# Nanobody mutations against a Bacteroidota sorting-domain protein

Target, a secretion system C-terminal sorting domain-containing protein (possibly a single domain of it): MKKFLLSLLGIAMLFQFATAEKPAASSKRVIDIYEQEKVLFSTSDSYSGSITKVEVYTLSWSLLLTQEYSGVYSCSTDVSTLGSGNYIVKVTTTKTSYAERFNL

Starting nanobody: QVQLQESGGGLVQAGGSLRLSCAGSGRMIGINILAWFRQAPGKEREFVSSIQLDGGSTVYRDSVKGRFTIARDNAANAVYLQMNSLKPEDTAVYYCAAFNPKTRKRYWGQGTQVTVSS

Here is the predicted structure of the unmutated complex.
Amino acid sequence: MKKFLLSLLGIAMLFQFATAEKPAASSKRVIDIYEQEKVLFSTSDSYSGSITKVEVYTLSWSLLLTQEYSGVYSCSTDVSTLGSGNYIVKVTTTKTSYAERFNL
Amino acid sequence: QVQLQESGGGLVQAGGSLRLSCAGSGRMIGINILAWFRQAPGKEREFVSSIQLDGGSTVYRDSVKGRFTIARDNAANAVYLQMNSLKPEDTAVYYCAAFNPKTRKRYWGQGTQVTVSS
Repeated sequence: MKKFLLSLLGIAMLFQFATAEKPAASSKRVIDIYEQEKVLFSTSDSYSGSITKVEVYTLSWSLLLTQEYSGVYSCSTDVSTLGSGNYIVKVTTTKTSYAERFNL
Repeated sequence: QVQLQESGGGLVQAGGSLRLSCAGSGRMIGINILAWFRQAPGKEREFVSSIQLDGGSTVYRDSVKGRFTIARDNAANAVYLQMNSLKPEDTAVYYCAAFNPKTRKRYWGQGTQVTVSS
């Protein structure tokens, strides 16, 4: 029950995030996420705010792991406990949040 | 351009401790994350720990939390891994790695062997 409510709130936050993503002088995304060696690397800038949290969800928006940060502009998140498959990563900053799919 | 040199590996009995060091040299511009990975025989290289250089934020693989501590030398491009309560399962070649998250470039050291006997 709570996970369904978080999924709905997560969907609403995705709409907010997508809207916030567009106000920059460029349509280019400034929060960047990529995977190497079963580690997610996330970066942000002052426009998008400093990173405070990275979460990984199933495609159904069930939370699998979370890592908190004390407001950083680059970070790593260990995803080695996750099996092969498709997931959603969500990066939360002091100003916005951004989510995308990734494959392991 | 970036060169990483590990040291401090060796043979130790289970329950013992080792401290690994990694010294970085060369063009370190844009390197924001230093990390330790390890590779046991017949296994894929796996993440152990990382430290974010401008904020000091640390991350640990779950199996080493509470036993390993990553720290940086404030005066140098260096990172340490203090490994306590070592287990035979920690036996591996340990690699220092440096990451530029903006360019997605990564750099690896040559590795140092850690062997934990039971």

The site lay mainly on target strands carrying D32–Q36, V39–T43 and S74–D78, with loop residues such as E37 and V72 alongside. The binder's CDR3 reached target D32, Y34, F41 and T43, its CDR1 met target F41 and C75, and its CDR2 met target V72 and S76. Binder framework residues covered target E37, V39 and D78.

All structures and binding outcomes were computed, and none has experimental support. Numbering is sequential along each chain and follows no antibody scheme. Every mutation was made in the binder and compared with the working design, the best obtained up to that round.

## The CDR loops across the target strands

Round 1 combined V59S, K102Y and R104L. V59 grazed target Q67, Y69, S76 and D78, and K102 grazed target T43 and S44. R104 formed a salt bridge with target D32, packed against target Y34 and made a backbone hydrogen bond with target Q36. The computed result pointed to a large loss in affinity, and no reliable pose emerged. Leucine cannot form the salt bridge, a plausible cause, although the mutations were not separated.

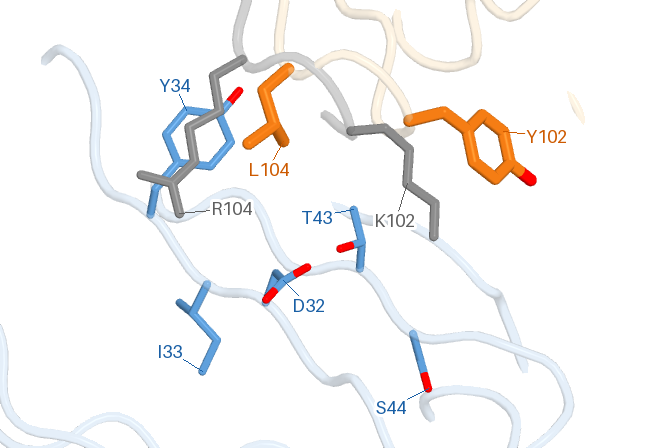
R104L and K102Y near target D32, Y34, T43 and S44, with old side chains in gray, new ones in orange and target residues in blue. These views use one predicted model apiece and draw its polar contacts as dashes; the text goes by what most predictions agree on, which may be fewer bonds.

Round 2 tested S57G, at a CDR2 serine that only brushed target Y69 and V72. The predicted verdict on binding was much worse, with no dependable placement of the binder. Such slight contacts do not explain the loss, but glycine may have made the loop too flexible.

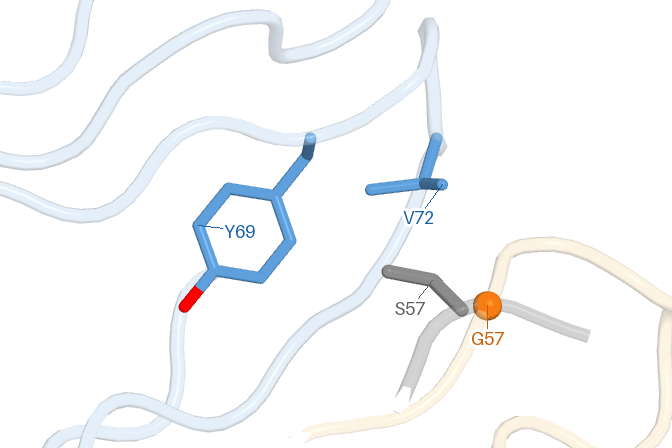
S57G beside target Y69 and V72.

Round 3 introduced F99Y, where the CDR3 phenylalanine rested against target F41. This binder was predicted to bind more weakly than the working design, and its pose was uncertain. Tyrosine adds only a hydroxyl, which may have been hard to accommodate at a nonpolar contact.

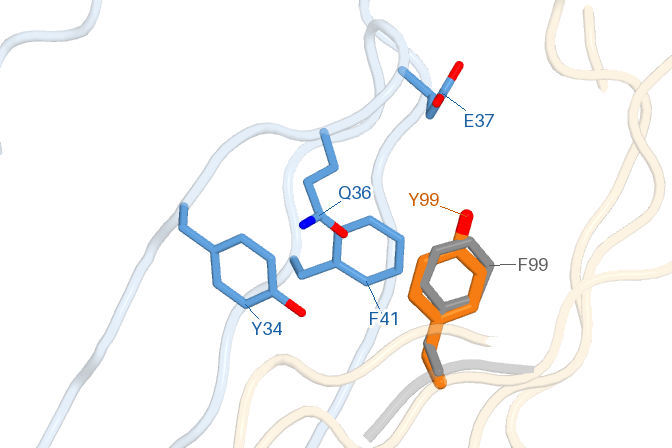
F99Y, overlaid on the earlier pose, near target Y34, Q36, E37 and F41.

Round 4 brought together I33N, Q52L, N100M and R104L. Binder I33 lay against target F41 and C75, Q52 met target V72, N100 grazed target Y34, and R104 paired with target D32. The mutations were expected to make binding far worse, and the complex could not be modelled reliably. A polar amide on a hydrophobic patch and a missing salt bridge were both possible causes.

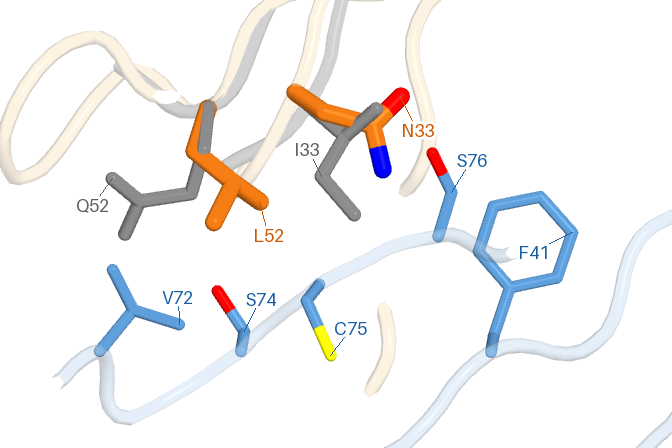
I33N and Q52L, overlaid on the earlier pose, near target F41, V72 and C75.

Round 5 comprised I33F, P101N, K102R and R106Y. Binder I33 contacted target F41 and C75, P101 lay on target T43 and S74, and K102 skimmed target T43 and S44. R106 touched target Q36 and formed a salt bridge with target E37. The prediction placed this variant far below the working design, without a trustworthy pose. Crowding by the ring at binder position 33 was one possibility among several.

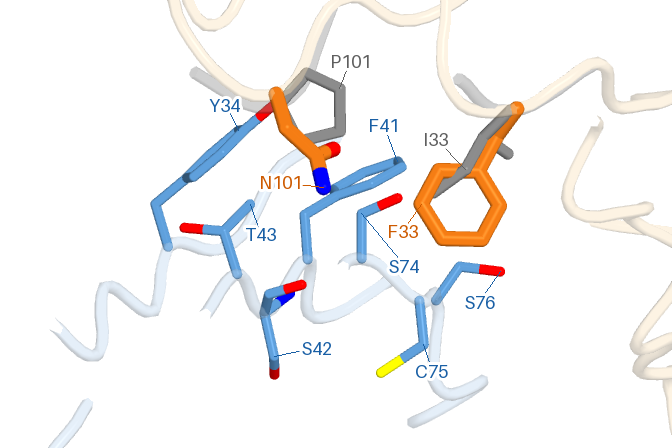
I33F and P101N, overlaid on the earlier pose, near target F41, T43, S74 and C75.

Round 6 made I33V, V59K, F99V and R104I. Binder I33 and F99 both packed against target F41, V59 sat lightly near target S76 and D78, and R104 bridged to target D32. The models suggested a large drop in affinity and gave no settled arrangement. Shrinking both partners of target F41 while removing the arginine may have left too little to hold the binder.

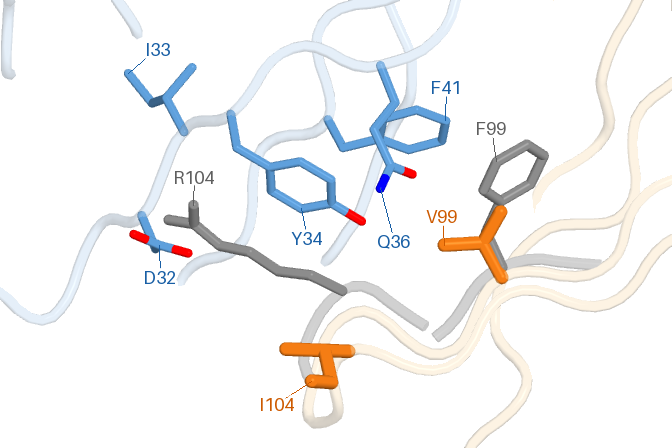
R104I and F99V, overlaid on the earlier pose, near target D32, Y34 and F41.

Round 7 joined V59I, F99Y, N100S and R104I. V59 and N100 made only glancing contacts, whereas F99 met target F41 and R104 engaged target D32, Y34 and Q36. Modelled binding worsened greatly, and the binder's position was unresolved. F99Y alone had cost less, so the other mutations, perhaps chiefly R104I, probably added to the loss.

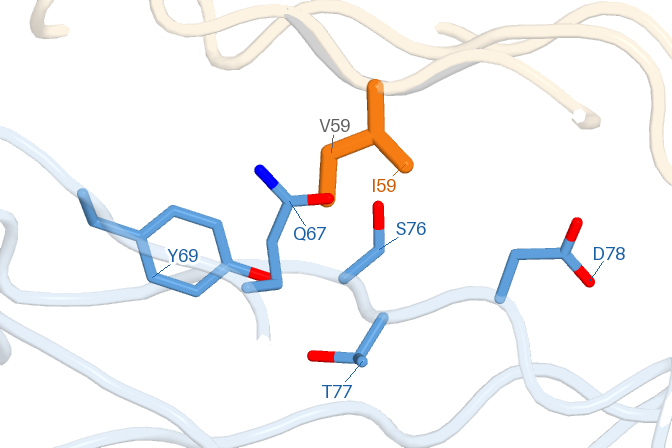
V59I, overlaid on the earlier pose, near target Q67, Y69, S76 and D78.

Round 8 combined I33M, F99Y and R104I, altering both binder residues on target F41 and the partner of target D32. The variant was predicted to bind far more weakly than the working design and had no credible pose. Methionine kept position 33 hydrophobic, but its own effect could not be separated from those of the added hydroxyl and the lost charge.

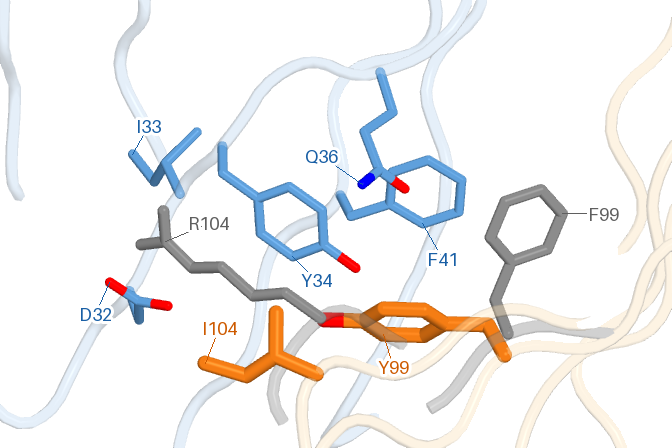
R104I and F99Y, overlaid on the earlier pose, near target D32, Y34 and F41.

## CDR3 and the surface around target F41

Round 9 applied L53V, P101F and K102R to the still unchanged starting design. L53 had no persistent target contact, P101 rested on target T43 and S74, and K102 brushed target T43 and S44. Together the mutations were expected to weaken binding severely, and no reliable complex was obtained. A rigid phenyl ring may have fitted poorly in the proline's place, though it was not tested alone.

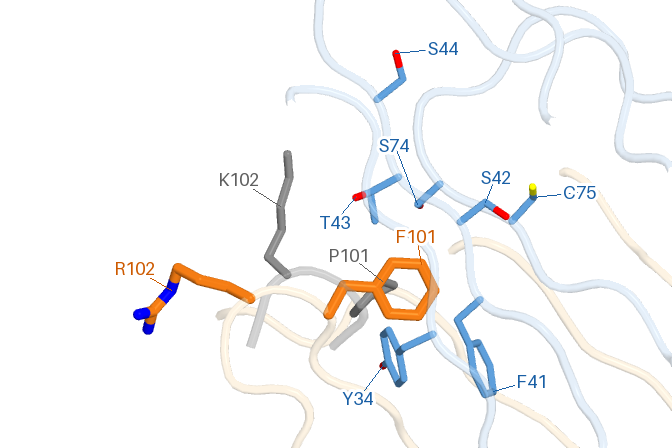
P101F and K102R near target F41, T43, S44 and S74.

Round 10 tested P101M alone, replacing the proline that lay on target T43 and S74. Predicted binding placed it above the working design, and it was carried forward. M101 kept both contacts and also reached target F41 and S42. Its long, flexible side chain probably adapted to the strand surface and buried more of the hydrophobic patch.

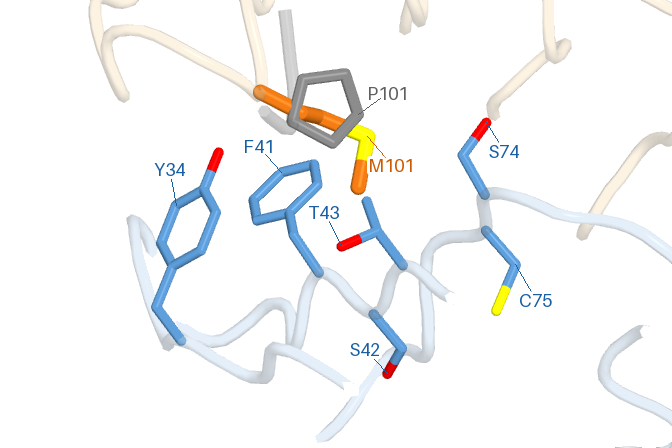
P101M near target F41, S42, T43 and S74.

Round 11 added S50T, S57G, F99D and R106K to the new working design. S50 hydrogen-bonded to target S76, S57 grazed target Y69 and V72, F99 met target F41, and R106 contacted target Q36 and paired with target E37. The calculation indicated a large loss in affinity, with no dependable pose. S57G had already been unfavorable alone, and burying an aspartate against target F41 would probably be costly too.

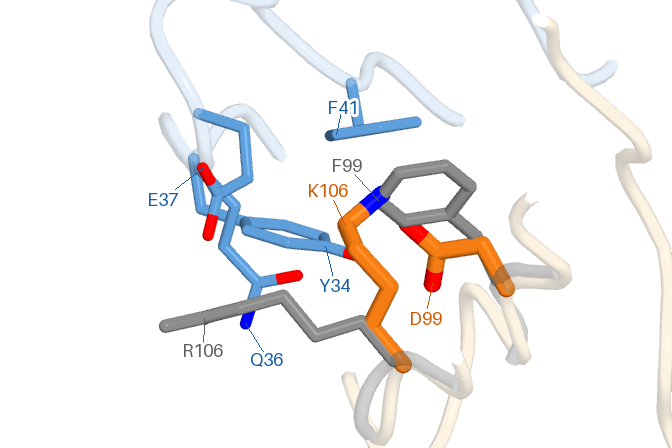
R106K and F99D, overlaid on the earlier pose, near target Q36, E37 and F41.

Round 12 examined F99L, again at the contact with target F41. The computed verdict was far weaker binding, and the pose was uncertain. Since leucine is also nonpolar, hydrophobicity alone seemed insufficient here. The side chain's shape and its fit with neighboring residues may have mattered as well.

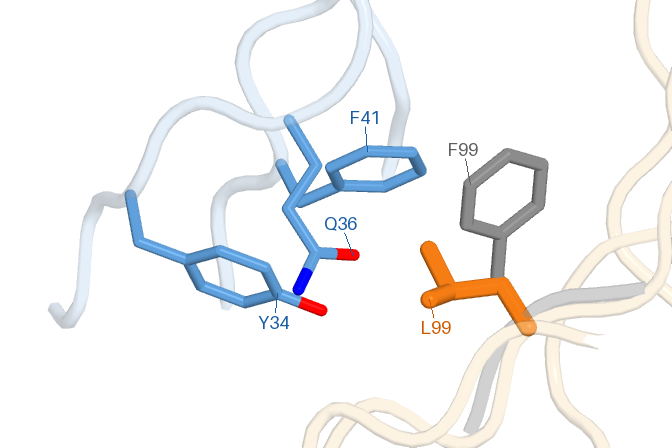
F99L, overlaid on the earlier pose, near target Y34, Q36 and F41.

Round 13 introduced R104W, at the arginine that engaged target D32, Y34 and Q36. This binder was expected to bind much more weakly than the working design and could not be placed reliably. Tryptophan offers a broad packing surface but no charge to pair with target D32. The isolated change supported the inference that losing R104 had contributed to the earlier declines.

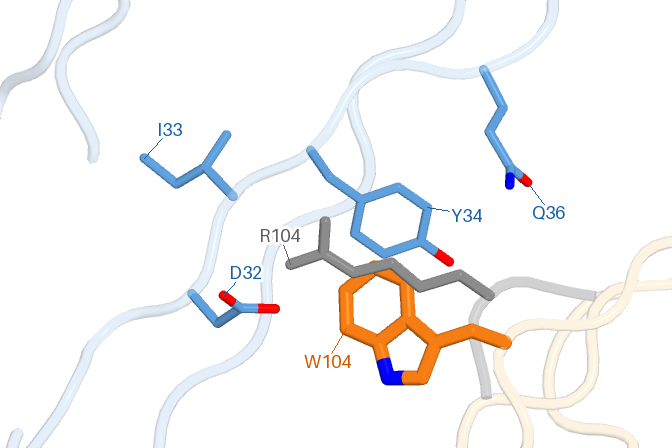
R104W, overlaid on the earlier pose, near target D32, I33, Y34 and Q36.

Round 14 combined L34M, Q52E, F99V and R106V. L34 made no lasting target contact, Q52 lay against target V72, F99 met target F41, and R106 touched target Q36 and bridged to target E37. The set was predicted to make binding better and became the working design.

M34 remained out of contact, E52 packed against target S74, V99 stayed on target F41, and V106 kept target Q36 without the salt bridge. R104 gained a hydrogen bond to the backbone of target I33, while binder I33 exchanged target S76 for S74. Binder E44 lost a salt bridge to target K38, and binder R61 a hydrogen bond to target S80. The binder may have settled slightly differently, but no single mutation could be credited. F99V, also present in round 6, was evidently tolerated in this setting, which included M101 and R104.

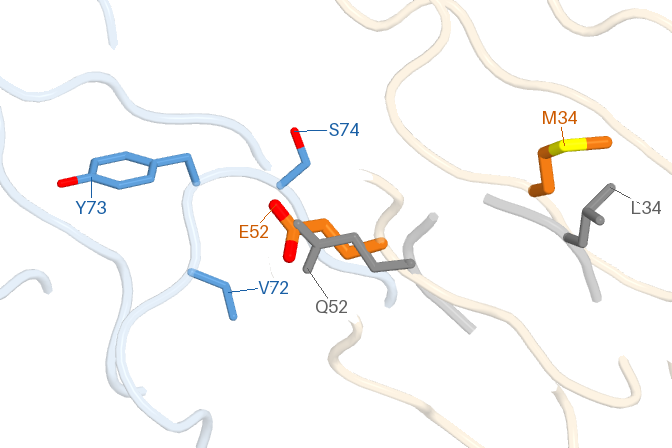
Q52E and L34M, with target V72, Y73 and S74.

## Loop positions behind the contact surface

Round 15 made T103I, at a CDR3 position with no sustained target contact. The prediction put it above the working design, and it was retained. I103 likewise stayed clear of the target, so contacts did not explain the gain. An effect on the loop next to R104 was possible.

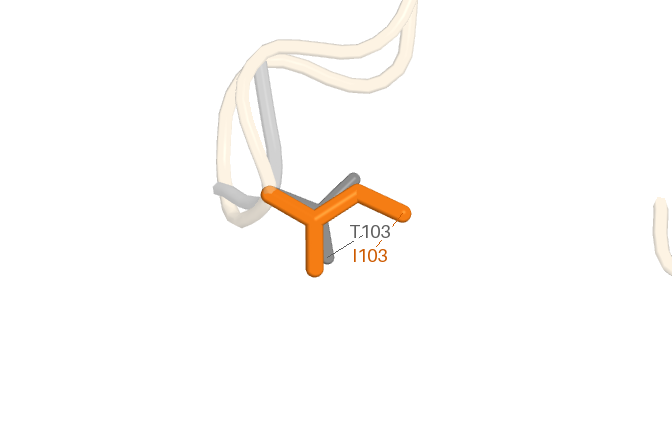
T103I, with no target residue close enough to be drawn.

Round 16 grouped L53P, N100V and K102A, at positions that by then had no regular contact with the target. The models pointed to a gain in affinity, and all three were kept. The new residues also stayed off the target, but binder N32 now met target T43, S57 packed against target V72, and M101 reached target D32. The mutations may jointly have shaped the loops to present their neighbors better, with proline plausibly stiffening CDR2.

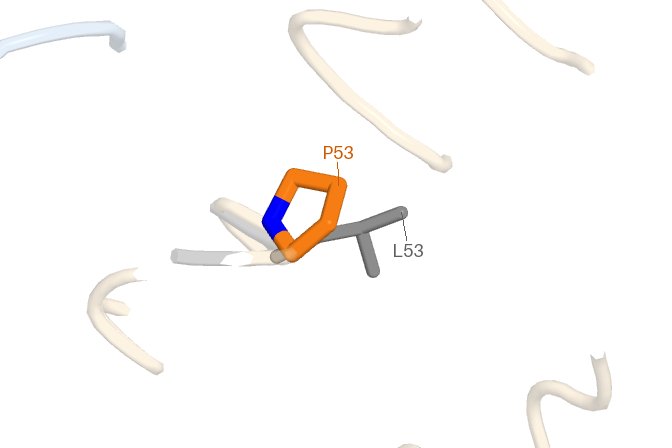
L53P, with no target residue near enough to be shown.

## CDR1 and the interface margins

Round 17 tested I33Y, where the binder's isoleucine packed against target F41, S74 and C75. Predicted binding worsened greatly, and the isoleucine was kept. Y33 preserved that packing and added hydrogen bonds to the backbone of target S42 and C75, while binder R45 gained packing on target E37 and V99 on target Y34. However, binder N32 lost target T43, F47 lost target S76, and E52 lost a hydrogen bond to the backbone of target Y73. The larger ring probably displaced the surrounding interface, at a cost its new bonds did not repay.

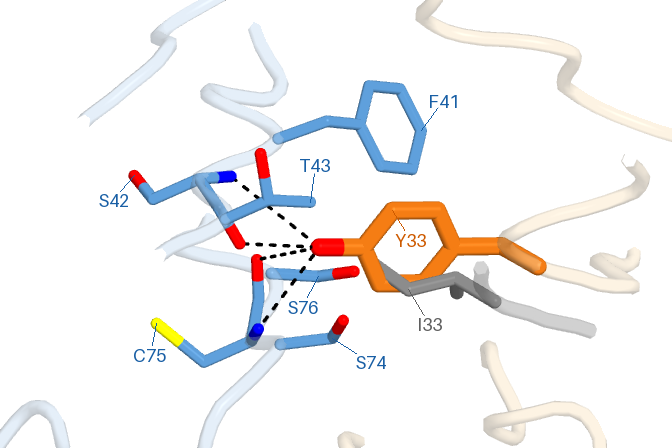
I33Y near target F41, S42, S74 and C75.

Round 18 introduced K105R, at a lysine that just grazed target Y34. The variant was predicted to bind about as strongly as the working design and was not adopted. R105 made the same marginal contact, as might be expected when one long cationic side chain replaces another at the periphery.

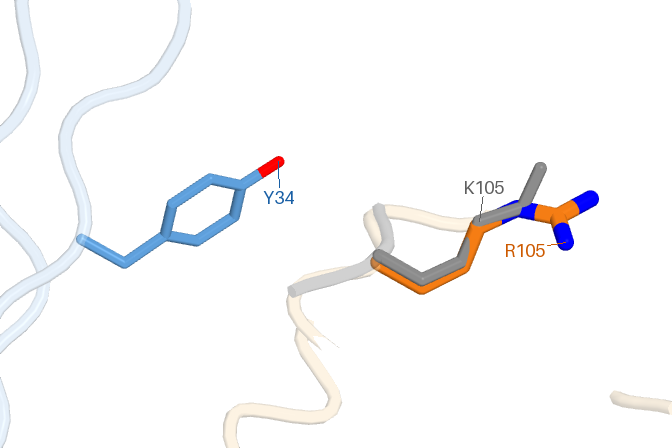
K105R beside target Y34.

Round 19 examined I29D, at a CDR1 residue with no consistent target contact. The mutation made no appreciable difference to expected binding, and the working design stood. D29 also remained off the target, which probably explains why the added charge was tolerated.

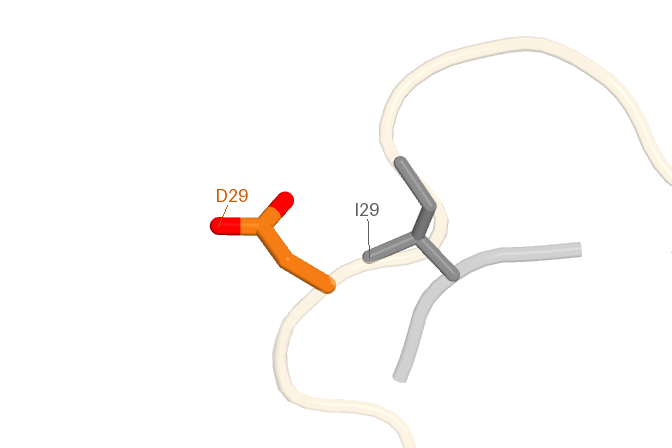
I29D, with no target residue within drawing range.

## The complete interface

The best design was that of round 16, carrying L34M, Q52E, L53P, F99V, N100V, P101M, K102A, T103I and R106V. It had a confidently modelled interface and was predicted to bind far better than the starting nanobody.

Final sequence: QVQLQESGGGLVQAGGSLRLSCAGSGRMIGINIMAWFRQAPGKEREFVSSIEPDGGSTVYRDSVKGRFTIARDNAANAVYLQMNSLKPEDTAVYYCAAVVMAIRKVYWGQGTQVTVSS

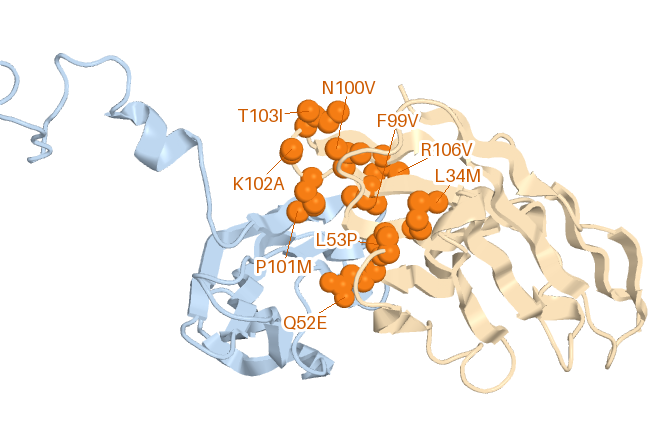
The whole final complex, with the target in pale blue, the binder in pale orange and side chains that differ from the start as orange spheres.

The predictions favored nonpolar side chains of suitable shape around target F41: isoleucine at binder position 33, flexible methionine at 101 and, in the final combination, valine at 99. They also favored arginine at 104, which paired with target D32, packed against target Y34 and hydrogen-bonded to the adjoining backbone.

On the CDR2 side, S50 hydrogen-bonded to target S76, E52 to the backbone of target Y73 and S74, and S57 packed against target V72. Binder framework residues F37, F47 and W108 covered the surface around target E37, V39 and D78. Binder R45 kept its salt bridge to target E37, whereas the one from position 106 appeared dispensable. Loop positions outside direct contact, notably 103, also offered predicted gains.

The models argued against uncharged replacements for R104, glycine at 57, tyrosine or leucine at 99, and tyrosine at 33. Other substitutions at 33 appeared only in unfavorable combinations, so the evidence against them was weaker. Overall, the predictions favored a close fit across the target's strands over added bulk, even when that bulk brought new hydrogen bonds.